Side-chain requirements of a minibinder against Exodeoxyribonuclease X

A surface that mixes hydrocarbon with carboxylates poses a chemical problem, since covering the nonpolar part also tends to strip water from the neighboring charges. The site studied on Exodeoxyribonuclease X from Enterobacterales was of this kind, with aliphatic and acidic side chains sharing a set of strands bordered by loops and a helix. All structures and binding effects described here were predicted by computation, and none was measured.

The target sequence was: MLRIIDTETCGLQGGIVEIASVDVIDGKIVNPMSHLVRPDRPISPQAMAIHRITEAMVADKPWIEDVIPHYYGSEWYVAHNASFDRRVLPEMPVSGFAP

The starting design, an 87-residue minibinder, was: MIDVRPRMLLKAIAMTIAVIADSVDPNSIEALRTAISQMDDFFALFDEQVKKAPDTPPERAMIDELRTNSTKKYNGVVARLKELEAQ

Predicted complex (target, then binder):
């Protein structure tokens, strides 16, 4: 099983506001998941213009540390931004097609 | 798949297409044909999810980039298949 993870952030330097995944099993996309996340820093106007997630939308959401266990349990992970995802995913082996 | 924002699902579909294209056996006509058929199905899913996405300049730019990059991967597989079939 391969789990594809993607995040939206406060800016280029990090801070997660959304995490999502899908699983690839036998060439099919299954098990979609997503969570809004309360970020550890302010959301930049530039990031907000792209992902449309506002401070109000995430003010009452869990912190990434409380959300991330939902995404554990795959043998393999692929992420669009492996360097940032590795910062928040220390318990997950990340390999393959990360840019 | 119904609970994930269209933006996140579009990124995941594009990555799946890339995985298929990057992992296919480039010396097997049957494997190449199977990969093309799989990618065709994922393009159909991608295009369906585009209908659900907001129609804004940032979203259009992201969709165009994902579609262009995925099409490059697909065309590479098609070109390889044609190369083998011409032998």
């Amino acid at each position: 099983m391969l789990r594809i993870i993607d995040t939206e952030t406060c800016g280029l330097q990090g801070g997660i506001v959304e995490i999502a995944s899908v699983d690839v099993i036998d060439g099919k996309i299954v098990n979609p998941m997503s969570h809004l996340v309360r970020p550890d820093r302010p959301i930049s106007p530039q990031a907000m213009a792209i992902h449309r997630i506002t401070e109000a939308m995430v003010a009452d959401k869990p912190w990434i540390e409380d959300v991330i266990p939902h995404y554990y349990g795959s043998e393999w992970y692929v992420a669009h931004n492996a360097s940032f995802d590795r910062r928040v995913l220390p318990e997950m082996p990340v390999s393959g097609f990360a840019p | 798949m119904i609970d994930v924002r269209p933006r996140m699902l579009l990124k995941a579909i594009a990555m799946t297409i890339a995985v298929i294209a990057d992992s296919v056996d480039p010396n097997s006509i049957e494997a190449l044909r199977t990969a093309i058929s799989q990618m065709d199905d994922f393009f159909a899913l991608f295009d369906e999810q585009v209908k659900k996405a907001p129609d804004t300049p940032p979203e259009r730019a992201m969709i165009d980039e994902l579609r262009t990059n995925s099409t490059k991967k697909y065309n590479g597989v098609v070109a390889r298949l044609k190369e083998l079939e011409a032998q």

Each variant was made from the best design up to that point, called the current lead, and was compared with it.

The I13L change altered a residue in the binder's first helix that rested against target I29. The predicted verdict was an equivalent binder, and the current lead stayed. Leucine met the same residue, suggesting that this contact was indifferent to where the side chain branched.

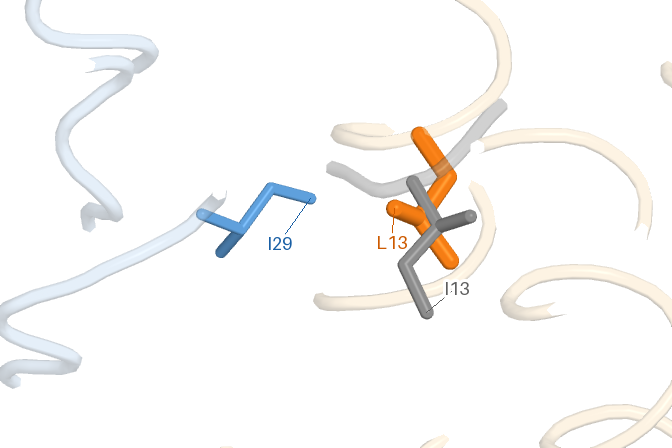
The I13L change beside target I29, with the old side chain in gray, the new one in orange and the target in blue. Dashes in these pictures mark polar contacts in a single prediction; the discussion ignores those that don't recur across predictions.

In the same helix, L9K replaced a leucine that only grazed target V22. Our model suggested that the change did not affect recognition of the target, and it was not kept. The lysine found no lasting partner, so the position appeared to contribute little with either side chain.

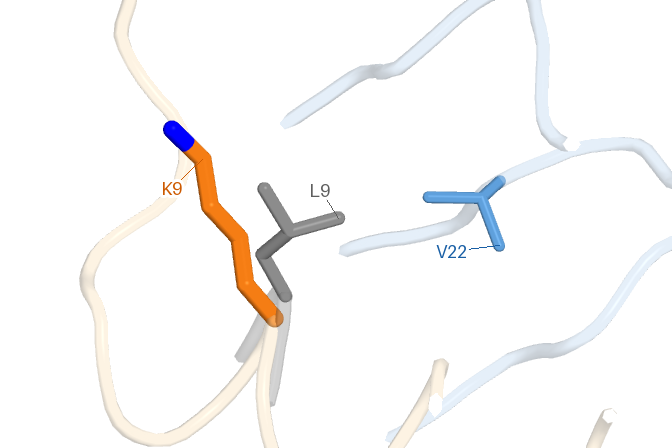
The L9K change beside target V22.

R5Y altered the loop preceding the first helix, where the arginine formed a salt bridge with target E18, hydrogen-bonded to the backbone of H51 and lay against I53. Carrying R5Y, the design was predicted to bind more weakly than the current lead. The tyrosine could not be placed reliably, but loss of the charge that complemented target E18 was a plausible cause.

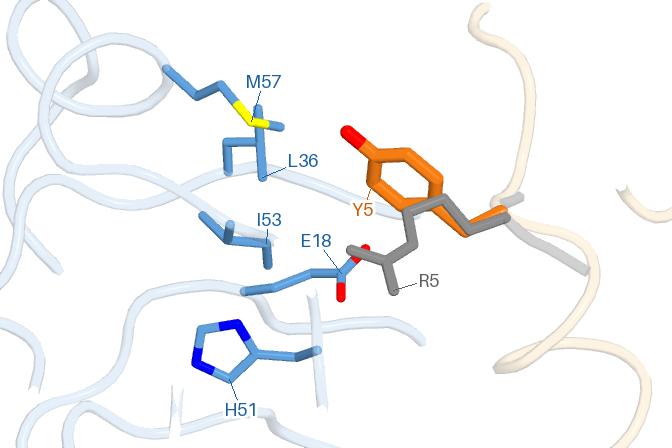
The R5Y change with target E18, H51 and I53.

In the first helix, R7W replaced an arginine that paired with target E8 and leaned on I50. Our calculations indicated that the change disfavored complex formation. No dependable geometry emerged for the tryptophan, although a neutral indole could not have reproduced the salt bridge.

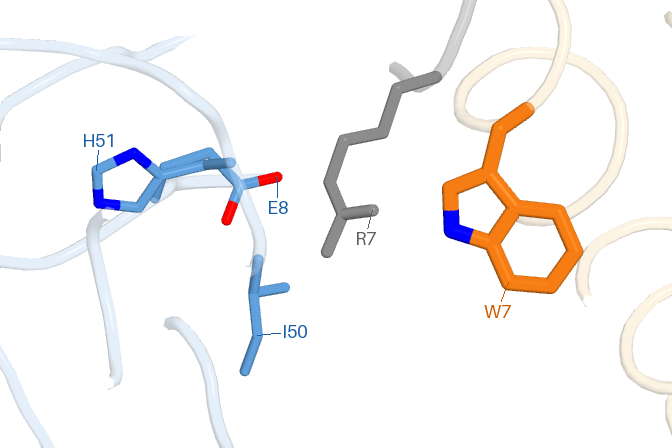
The R7W change with target E8, I50 and H51.

R7K exchanged the same arginine, the partner of target E8 and I50, for lysine. The prediction was essentially no change in binding, and arginine was retained. Lysine preserved the salt bridge but not the contact with target I50, and nearby contacts shifted, with binder K11 losing its own bridge to target E8. Positive charge therefore seemed to matter more at position 7 than the particular shape of arginine.

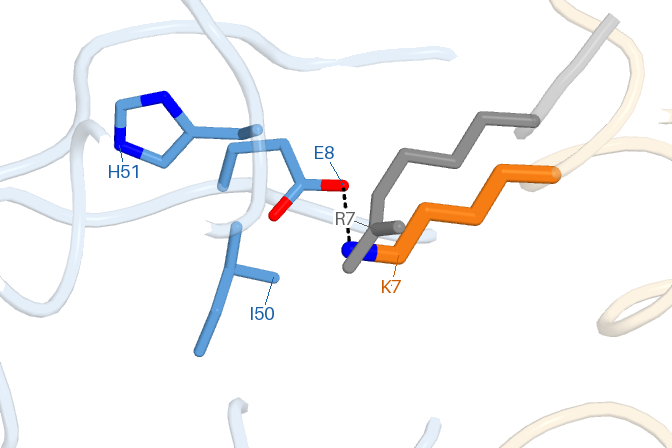
The R7K change with target E8, I50 and H51.

R7F put a phenyl ring in place of that arginine beside target E8 and I50. Predicted affinity decreased relative to the current lead. The ring's placement was uncertain, but the result agreed with that for tryptophan in suggesting that aromatic surface could not stand in for the charge.

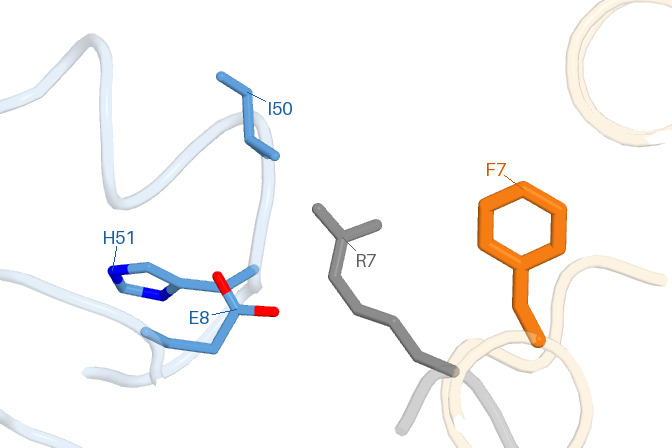
The R7F change with target E8, I50 and H51.

Near the binder's amino terminus, I2E replaced a loop isoleucine in marginal contact with target P32. The computed verdict was an improved binder, and the variant became the current lead. The glutamate made no persistent contact, and binder A12 lost its contact with target V22, so the contacts did not explain the gain. A charged group may simply have suited a position facing water.

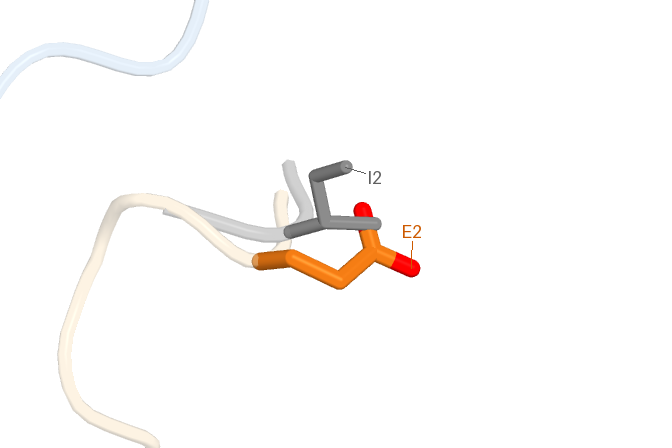
The I2E change, with no target residue near enough to be drawn.

On this background, R5N replaced the loop arginine that engaged target E18, I53 and the backbone of H51. Our model suggested that the change severely hindered recognition. Asparagine had no well-defined placement, but it was presumably too short to span those partners and had no charge to offer E18.

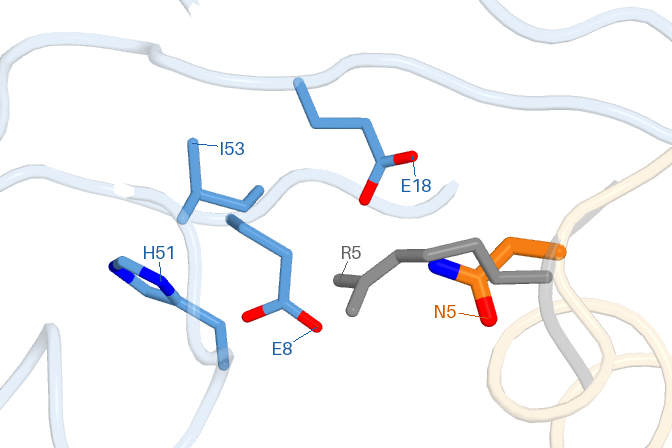
The R5N change with target E8, E18, H51 and I53.

In the binder's second helix, F42N replaced a phenylalanine lying against target G27 and I29. With F42N, the design was expected to be a far stronger binder, and it became the current lead. Asparagine hydrogen-bonded to the backbone of target G27, while contacts shifted elsewhere, with binder A12 regaining target V22 and binder T16 meeting target I29. A small amide probably suited the accessible backbone of this target loop better than a bulky ring did.

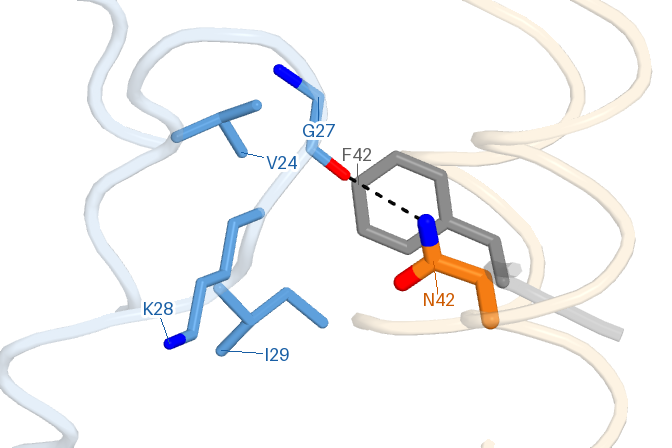
The F42N change with target V24, G27, K28 and I29.

R5A cut the arginine spanning target E18, H51 and I53 down to a methyl group. Our calculations indicated that this disfavored complex formation. Alanine scarcely reached target E18, and both the salt bridge and the backbone hydrogen bond disappeared. Because large, polar and small neutral replacements had all fared worse, position 5 appeared to need the reach and charge of arginine.

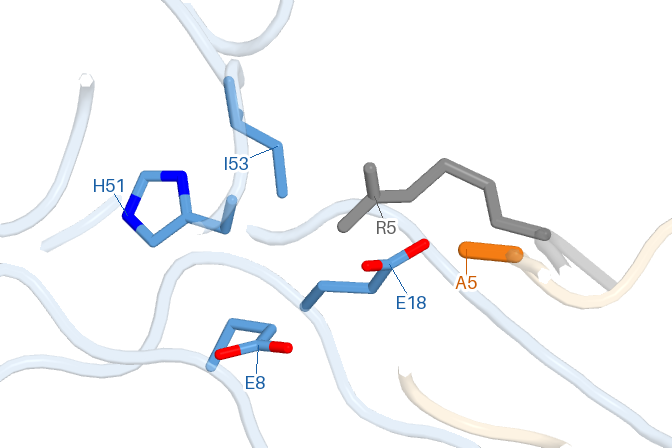
The R5A change with target E8, E18, H51 and I53.

R7P replaced an arginine that, in the current lead, bridged to target E8, hydrogen-bonded to the backbone of I50 and lay against I50 and H51. The prediction was a much worse binder. Proline held no stable contact with the target, and its constrained backbone may have added to the cost of losing those interactions.

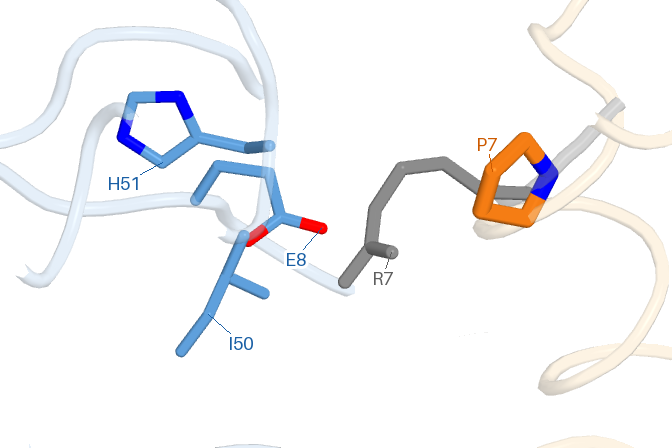
The R7P change with target E8, I50 and H51.

R7H placed histidine at the same position, where arginine engaged target E8, I50 and H51. Computed affinity fell sharply against the current lead. Histidine still hydrogen-bonded to target E8 but made none of the other contacts. A short, mostly neutral imidazole was apparently no substitute for a long cation.

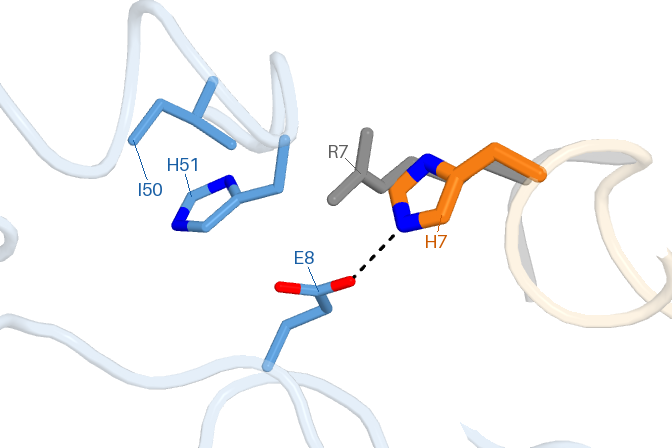
The R7H change with target E8, I50 and H51.

Farther along the first helix, I20N replaced an isoleucine that covered target G27. The modelled verdict was a greatly impaired binder. Asparagine only brushed the glycine, suggesting that nonpolar bulk was needed there, and its low helix propensity may also have contributed. Thus the amide favored at position 42 was disfavored at another position facing the same target residue.

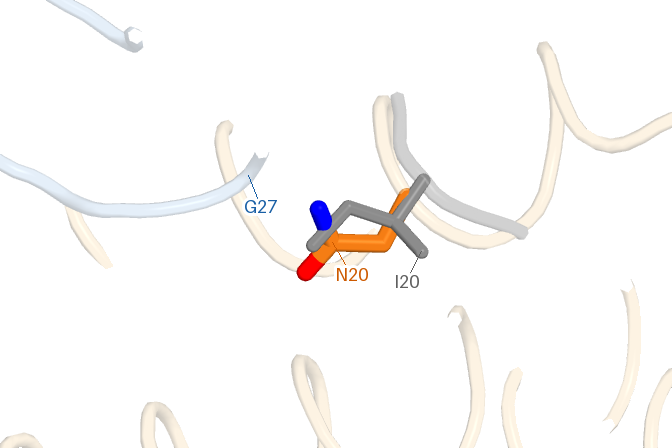
The I20N change beside target G27.

N42H altered the second-helix asparagine that hydrogen-bonded to the backbone of target G27. Our model suggested that the change strongly hindered recognition. Histidine kept the hydrogen bond and added contacts with target K28 and I29, but binder I20 and Q38 both lost their packing against target G27. The hydrogen bond alone was evidently insufficient, and a ring, whether histidine or phenylalanine, may have kept the binder from settling against the loop.

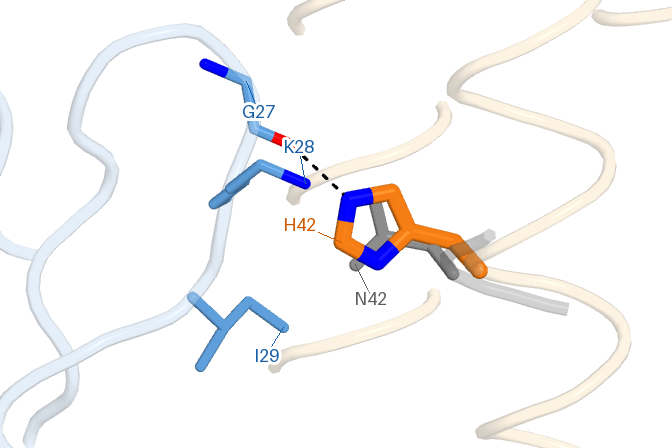
The N42H change with target G27, K28 and I29.

In the amino-terminal loop, V4L lengthened a side chain that sat against target P32 and M33. Carrying V4L, the design was predicted to bind much like the current lead, and valine was kept. Leucine touched the same residues, so its extra carbon seemed to find nothing further to cover.

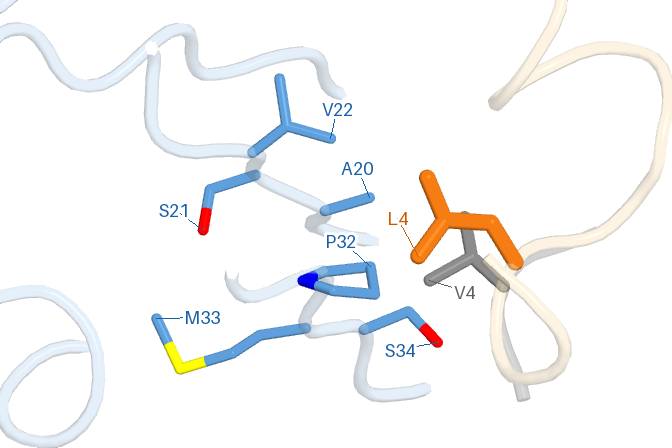
The V4L change with target V22, P32, M33 and S34.

A12L enlarged a first-helix alanine whose contact was with target V22. Our calculations indicated that the change favored complex formation, and the variant became the current lead. Leucine reached across target I4, I5, A20, S21 and V22, with some rearrangement around binder M15 and V19. It probably filled space over the largely nonpolar strands that alanine had left empty.

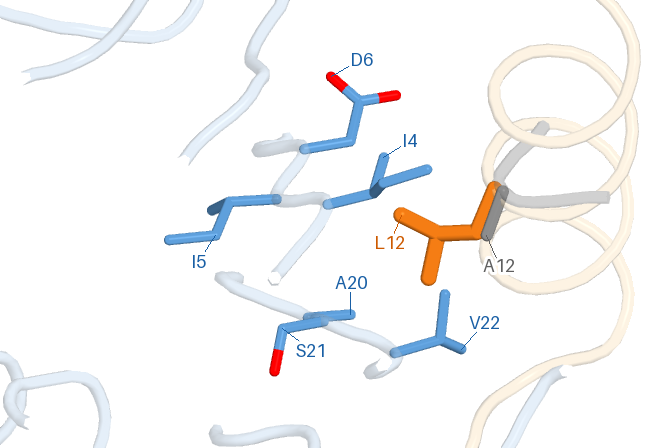
The A12L change with target I4, I5, A20, S21 and V22.

In the same helix, A18W replaced an alanine that touched target F97. The prediction was no appreciable change in binding, and alanine stayed. Tryptophan extended to target P99 as well as F97, but the added contact, perhaps because it lay at the rim of the site, brought no evident benefit.

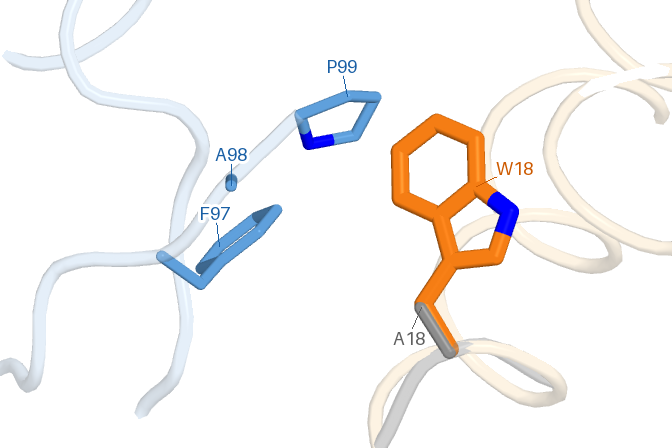
The A18W change with target F97, A98 and P99.

L12I exchanged the leucine covering target I4, I5, A20, S21 and V22 for its isomer. Predicted affinity was maintained, and leucine was retained. Isoleucine kept these contacts except that with target I5, while binder V4 lost touch with target M33. Taken with alanine, this suggested that aliphatic volume mattered more than branching at position 12.

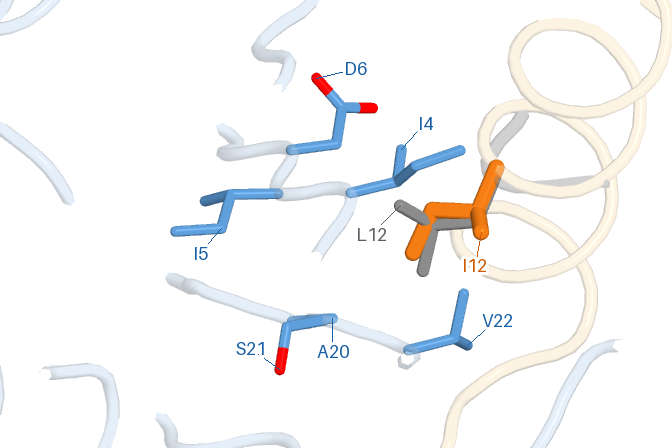
The L12I change with target I4, I5, A20, S21 and V22.

The best design overall carried I2E, A12L and F42N. It was predicted to bind far better than the starting design, and its interface was modelled with confidence.

Its sequence was: MEDVRPRMLLKLIAMTIAVIADSVDPNSIEALRTAISQMDDNFALFDEQVKKAPDTPPERAMIDELRTNSTKKYNGVVARLKELEAQ

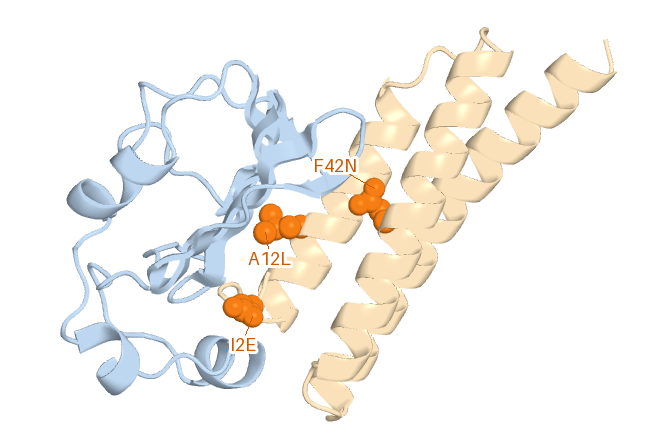
The final complex, with the target in pale blue, the binder in pale orange and the side chains introduced by I2E, A12L and F42N as orange spheres.

Taken together, the predictions favored a binder that met the target's acidic residues with long cations. These were arginine at position 5, facing target E18 and the backbone of H51, and arginine or lysine at position 7, facing target E8. Over the nonpolar strands they favored leucine or isoleucine at position 12. At the target loop around G27 they favored nonpolar bulk at position 20 and a compact amide at position 42, while glutamate was preferred to isoleucine at the peripheral position 2. Binder K11 also paired with target D6 and E8, and binder M8, M15 and T16 lay across the strands, although these positions were not varied.

The predictions argued against neutral replacements at positions 5 and 7, aromatic rings at position 42 and a short polar side chain at position 20. Extra bulk at positions 4 and 18, lysine at position 9 and altered branching at position 13 were tolerated, but offered no predicted advantage.